User: What is the target, and where does the binder sit on it?

Expert: It is a phasin domain-containing protein from Amylibacter, possibly just one domain. The site is a long, largely hydrophobic helical surface with a few polar residues, covered mainly by the binder's second helix. The structures are predictions, and computation also decides whether a mutation strengthens binding, weakens it or leaves it alone.

User: Here is the target: MTDTKKTAKTAADKTAETVQDVNNTFTDAKSAVSEAASAYVSGVTAITKSVFGIGKEIAQETVDHGKMSMKANCMRSLVEMQAGYVQHRVESSTVHFKTVADVTTESVKNVYAPIAELVNNRKAA

And the starting 79-residue minibinder: VIKIFKKILKKILKILEKIKKKLLKDIDKGDDDKSEKKFKIAIIIENFTIGIQEILNLLDALEDPIDKLDKIMEKIIKN

Co-folded model of the target and the binder:
């Protein structure tokens, strides 16, 4: 009598443990997908903001330099201002590419991290 | 959206290049007053061209990483 109840209770406990393990695995996968989707949206938003910020900066600097170029008194001054602006554009371009590359790299890492963690957890199991 | 934006910017570059070529031809003809103003305008157009090309280069650099992100999301949804 007691042994029969103990055996039935143990089988019920093993069944409940298996169901909980399946639910935990499914919940972890669903959570990882949700985190990756959120990181995707955040990453695209960050990249877009970075590009628009750079575009606004370039437009402002181009207009400002154009105003100064129209005020130039002589051709030598104009050529010197243009040479300086081209150098500034090249230097700024390097900074802009680094900024966009850094934001993009971080965004990719943030999307990938939840999936990599899920995969590592499944391998350990 | 990136491809549409690139198309618009490339169209603007073509228009700017045509205007620049016309201004440089008129400068070669040697009008004194008009030549100085046209040269200043050609410089301004060149600077807009440089700025637009920088933006196009950034958009080109973004195509591969964004495709990578899209493929990662497709793989996640498929599984």
């Amino acid at each position: 009598m007691t042994d029969t109840k103990k055996t039935a209770k143990t089988a019920a406990d093993k069944t409940a443990e298996t169901v909980q393990d399946v639910n935990n695995t499914f919940t972890d996968a669903k959570s990882a997908v949700s985190e990756a989707a959120s990181a995707y949206v955040s990453g695209v938003t960050a990249i877009t903001k970075s590009v628009f910020g750079i575009g606004k900066e370039i437009a402002q600097e181009t207009v400002d330099h154009g105003k100064m170029s129209m005020k130039a008194n002589c051709m030598r001054s104009l050529v010197e201002m243009q040479a300086g602006y081209v150098q500034h554009r090249v230097e700024s371009s390097t900074v802009h590419f680094k900024t966009v590359a850094d934001v993009t790299t971080e965004s990719v890492k943030n999307v990938y991290a939840p999936i990599a963690e899920l995969v590592n957890n499944r391998k350990a199991a | 959206v990136i491809k549409i934006f690139k198309k618009i910017l490339k169209k603007i570059l073509k228009i700017l290049e045509k205007i620049k070529k016309k201004l440089l031809k008129d400068i070669d003809k040697g009008d004194d007053d008009k030549s100085e103003k046209k040269f200043k305008i050609a410089i301004i157009i060149e600077n807009f061209t440089i700025g637009i090309q920088e933006i196009l280069n950034l958009l080109d650099a973004l195509e591969d990483p964004i495709d990578k992100l899209d493929k990662i999301m497709e793989k996640i949804i498929k599984n």

What happens with lysine in place of the binder's Asn47, glutamine in place of Asn57 and leucine in place of Ile76?

Expert: This mutant ranks worse than the start. Like the asparagine, Lys47 hydrogen-bonds to the target's Gln82 and packs against Tyr85, and it adds His65. Gln57 stays on the target's Phe97, while Leu76 keeps Ile115 but loses Val33. That loss may matter, though no mutation is tested alone.

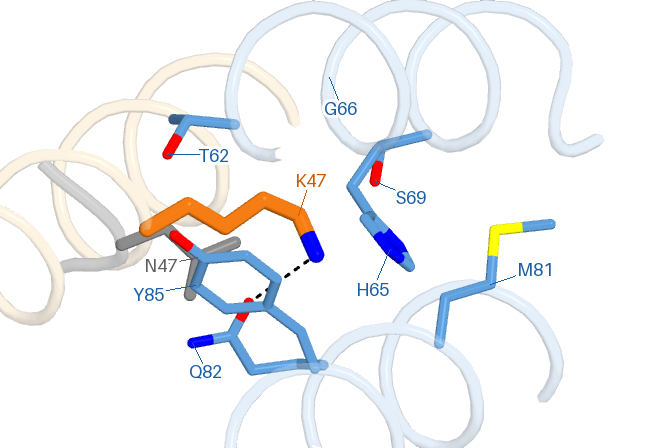
Lysine in place of Asn47 near the target's His65, Gln82 and Tyr85, with the old side chain gray, the new one orange and target residues blue. Throughout, dashed lines are the polar contacts of just the one model drawn; the description keeps to bonds found in a majority of the models.

User: What about threonine in place of Asn47 and tryptophan in place of Ile72?

Expert: It comes out behind, with no reliable binding pose predicted. Threonine may be too short to reach the target's Gln82, or tryptophan too bulky where isoleucine meets Tyr112.

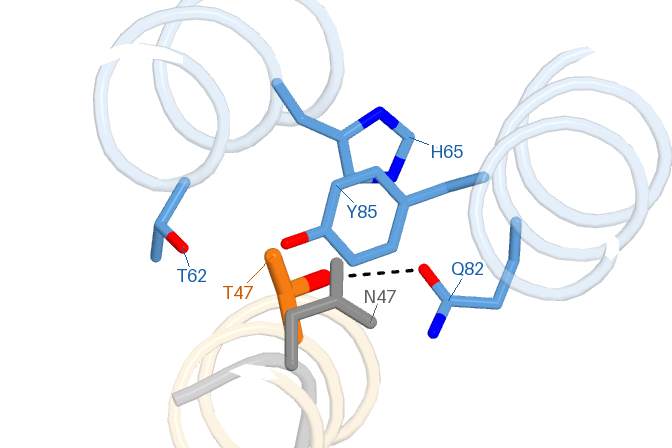
Threonine in place of Asn47, with the target's Gln82 and Tyr85.

User: Leucine in place of Ala61 and valine in place of Ile76?

Expert: Predicted binding is about the same. Ala61 only grazes the target's Phe97, whereas leucine reaches Val100 and Ala101. Valine preserves the contacts with Val33 and Ile115. Neither is kept.

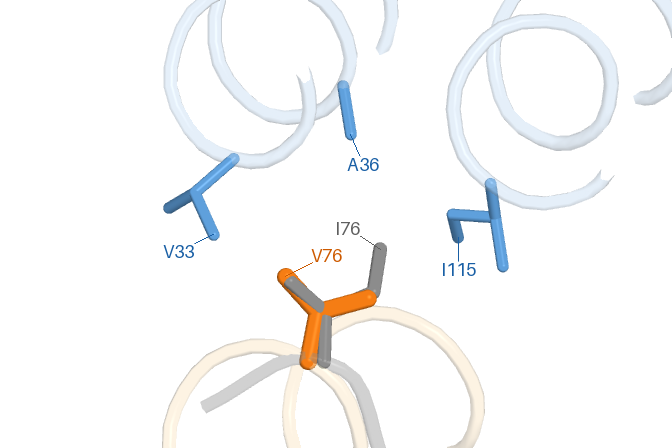
Valine in place of Ile76, with the target's Val33 and Ile115.

User: Phenylalanine in place of Asn47 and valine in place of Pro65?

Expert: The mutant ranks worse, and the prediction cannot place it confidently. A phenyl ring cannot supply asparagine's hydrogen bond to the target's Gln82, but replacing the proline that rests on Thr104 could also contribute.

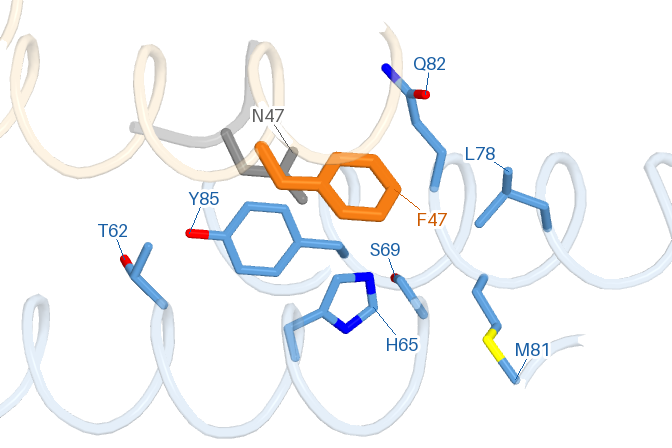
Phenylalanine in place of Asn47, with the target's Gln82 and Tyr85.

User: Lysine in place of Phe48 and glutamine in place of Leu59?

Expert: Predicted binding is weaker, again without a dependable pose. The original side chains lie against the target's Thr62 and lightly against Val51, respectively. Making both polar may remove too much hydrophobic surface.

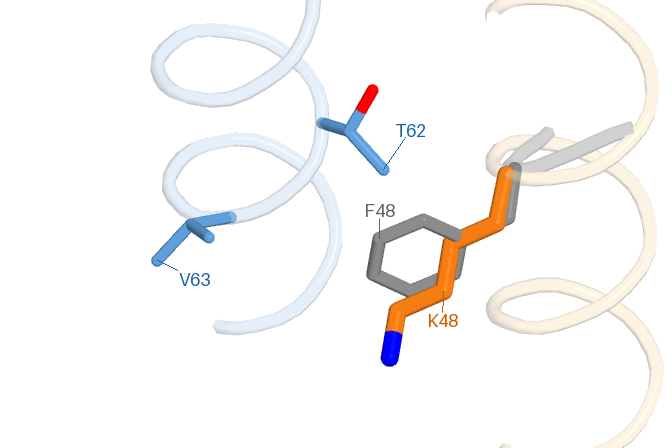
Lysine in place of Phe48, beside the target's Thr62 and Val63.

User: Phenylalanine in place of Ile2 and threonine in place of Lys37?

Expert: This one comes out ahead and becomes the current lead. Neither old residue has a steady target contact. Now Phe2 packs against the target's Thr48, Thr37 brushes Met70, and the binder's Phe5 gains Phe52. The added aromatic packing plausibly helps.

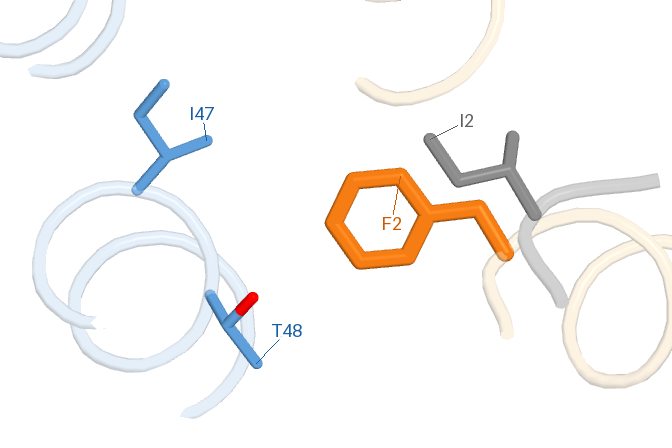
Phenylalanine in place of Ile2, beside the target's Ile47 and Thr48.

User: From there, histidine in place of Phe2, asparagine in place of Glu36 and proline in place of Lys68?

Expert: It falls behind the current lead in the prediction. Position 2 loses the target's Thr48, position 68 loses Val108, and position 36 trades a faint touch on Ala72 for one on Met75. Proline may also distort the binder's helix.

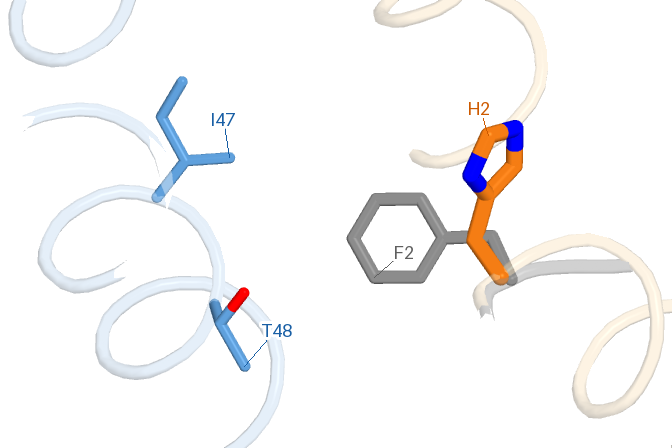
Histidine in place of Phe2, beside the target's Ile47 and Thr48.

User: Aspartate in place of Lys34, phenylalanine in place of Ile44 and asparagine in place of Asp64?

Expert: That ranks worse. Positions 34 and 64 have no steady target contact before or after. Ile44 fits against the target's Gly66 and Met70, while the larger ring meets Thr62 instead, suggesting a poorer fit over the glycine.

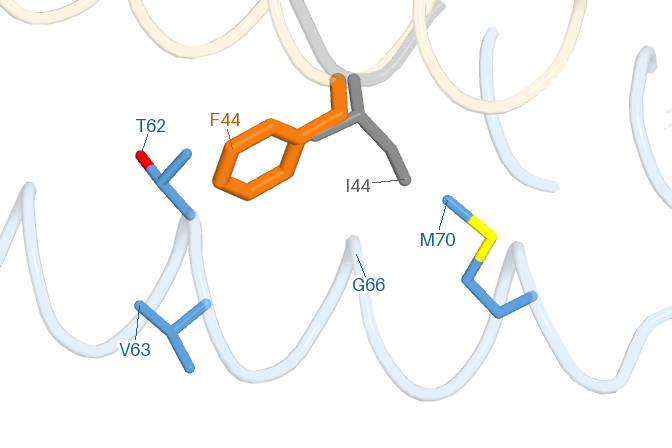
Phenylalanine in place of Ile44, with the target's Thr62, Gly66 and Met70.

User: Phenylalanine in place of Glu36 and alanine in place of Gly51?

Expert: The ranking hardly moves, so neither is adopted. Glu36 just skims the target's Ala72, whereas phenylalanine lies against Asn73, Cys74, Met75 and Leu78. Ala51 adds faint contacts with the target's Thr62 and Tyr85. The contacts do not explain why this extra packing brings no gain.

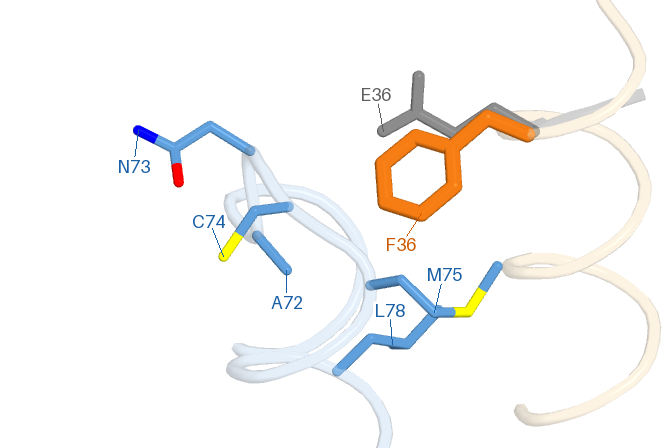
Phenylalanine in place of Glu36, with the target's Ala72 to Met75 and Leu78.

User: And phenylalanine in place of Glu36 with valine in place of Ile72?

Expert: Predicted binding is stronger, and both mutations join the current lead. Phe36 covers the same target patch. Ile72 only grazes the target's Val111 in the previous lead, while valine packs against Tyr112. Since Phe36 appears in both mutants, its companion seems to matter: Val72 may help, or Ala51 may have offset a benefit.

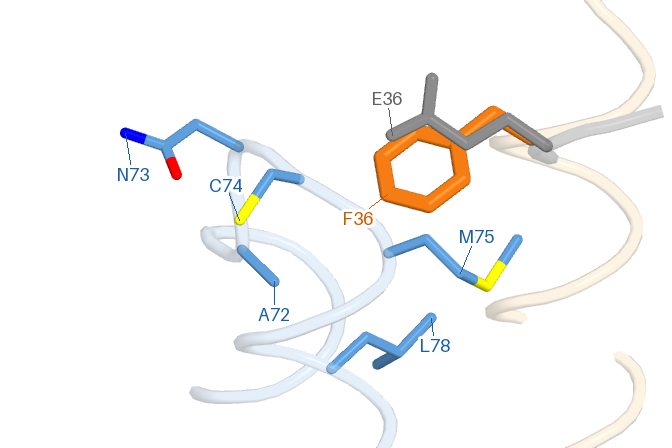
Phenylalanine in place of Glu36, beside the target's Asn73, Cys74 and Met75.

User: Methionine in place of Ala61 and glutamine in place of Met73?

Expert: The mutant ranks worse. Met61 spreads over the target's Phe97, Val100 and Ala101, but Gln73 retains only Tyr40, giving up methionine's contact with Ala37. A polar amide probably suits that hydrophobic patch poorly.

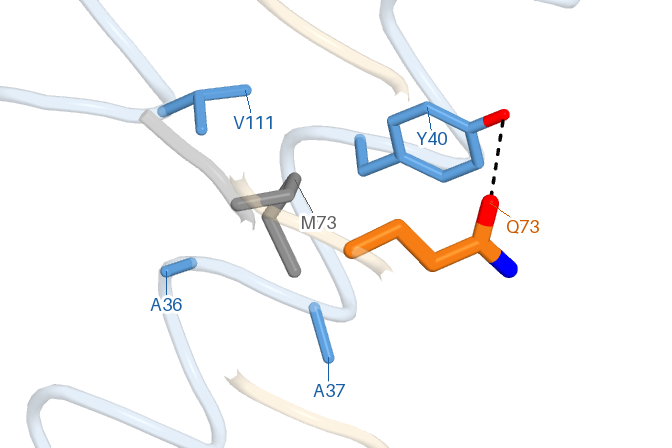
Glutamine in place of Met73, with the target's Ala36, Ala37, Tyr40 and Val111.

User: Glutamate in place of Phe5 and aspartate in place of Asn57?

Expert: It comes out ahead, and both are carried forward. Position 5 loses its packing on the target's Phe52, while Asp57 meets Phe97 just as asparagine does. These contacts leave the gain unexplained.

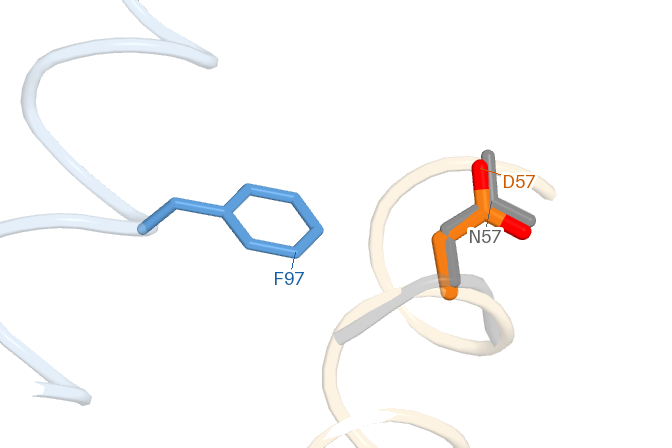
Aspartate in place of Asn57, beside the target's Phe97.

User: Histidine in place of Val1, leucine in place of Ile43 and glycine in place of Pro65?

Expert: This ranks better and is now the current lead. Position 1 still has no steady contact, Leu43 keeps the target's Leu78 and Gln82, and Gly65 only brushes Ile47 and Thr104, the proline's former partner. Elsewhere, the binder's Phe2, Ile44 and Leu62 gain the target's Phe52, Ser69 and Thr48, respectively, while some packing on Ala72, Arg89 and Val100 disappears. The helix may settle differently, but no single mutation can be credited.

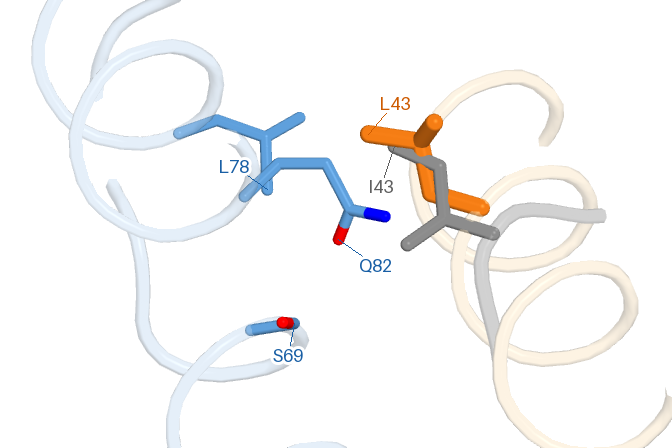
Leucine in place of Ile43, with the target's Ser69, Leu78 and Gln82.

User: Phenylalanine in place of Met73 and valine in place of Ile77?

Expert: Predicted binding is essentially unchanged, so the current lead stays. The ring keeps methionine's contacts with the target's Ala36, Ala37 and Tyr40 but loses Val111. Val77 adds only a light touch on Val33.

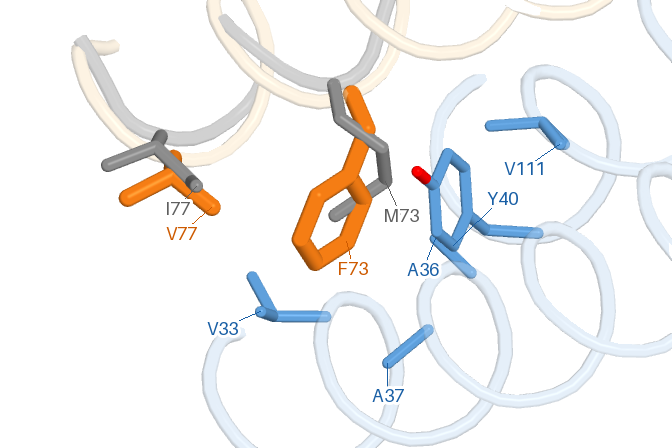
Phenylalanine in place of Met73 and valine in place of Ile77, with the target's Val33, Ala37 and Tyr40.

User: Glutamate in place of Phe48 and threonine in place of Leu62?

Expert: It ranks about level and is not kept. Glu48 still lies against the target's Thr62, so an aromatic ring seems dispensable there. The binder's new threonine holds the target's Ile47 and Val51 but loses Thr48. The binder's Phe2 picks up Thr48 and its Leu59 gains Val51, perhaps compensating.

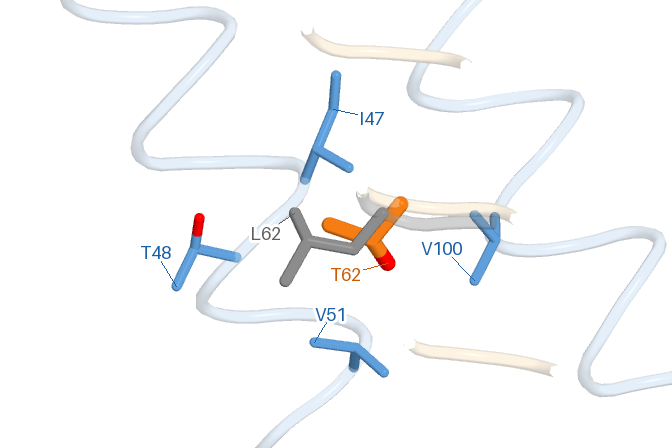
Threonine in place of Leu62, with the target's Ile47, Thr48 and Val51.

User: Leucine in place of Phe48 and phenylalanine in place of Met73?

Expert: There is no clear change in the prediction, and neither is retained. Leucine preserves the contact with the target's Thr62, and Phe73 again loses only Val111. The binder's Lys40 regains packing on the target's Ala72, while its Ile44 loses Ser69.

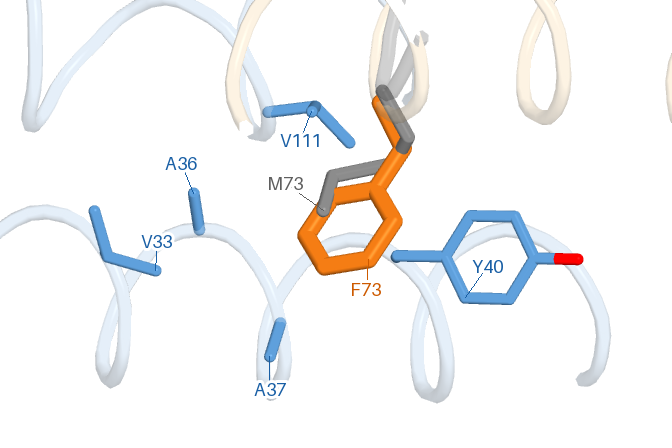
Phenylalanine in place of Met73, with the target's Ala36, Ala37, Tyr40 and Val111.

User: Which design is best overall?

Expert: The current lead, which ranks far better than the start and has a confidently predicted interface. It carries His1, Phe2, Glu5, Phe36, Thr37, Leu43, Asp57, Gly65 and Val72.

Its sequence is: HFKIEKKILKKILKILEKIKKKLLKDIDKGDDDKSFTKFKIALIIENFTIGIQEILDLLDALEDGIDKLDKVMEKIIKN

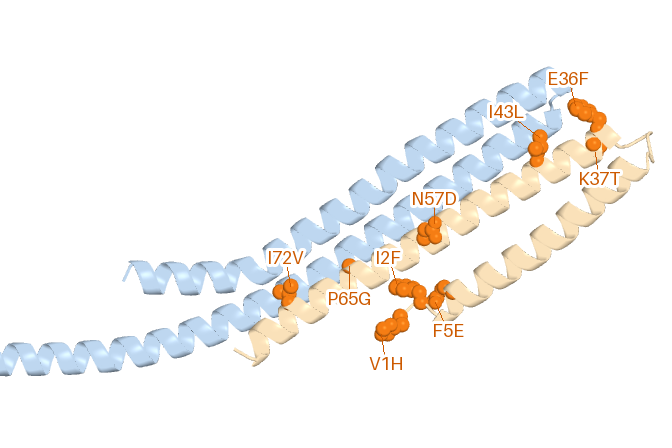
The final complex, target pale blue and binder pale orange, with side chains that differ from the start as orange spheres.

User: What does this target want from a binder?

Expert: The predictions favor a long helix with a hydrophobic face. At one end, the binder's Phe36, Phe39 and Leu43 cover the target's Met75 and Leu78 region, and Ile44 fits over Gly66. Midway, the binder's Ile55, Leu58 and Leu62 meet nonpolar target surface, with Phe2 reaching the target's Phe52 from outside the helix. At the far end, the binder's Leu69, Val72, Met73 and Ile76 pack around the target's Tyr40, Val111, Tyr112 and Ile115.

Polar contacts punctuate that face: the binder's Lys40 bonds to the target backbone at Met70 and Ala72, Asn47 to Gln82, Glu54 to Arg89 through a salt bridge, and Asp70 to Tyr40. Of these binder residues, only Asn47 is varied, and every mutant replacing it ranks worse.

Binder position 48 tolerates leucine or glutamate, and 73 accepts phenylalanine. The predictions argue against lysine at 48, bulky rings at 44 or 72, proline at 68 and glutamine at 73, though each appears alongside other mutations that may share the blame.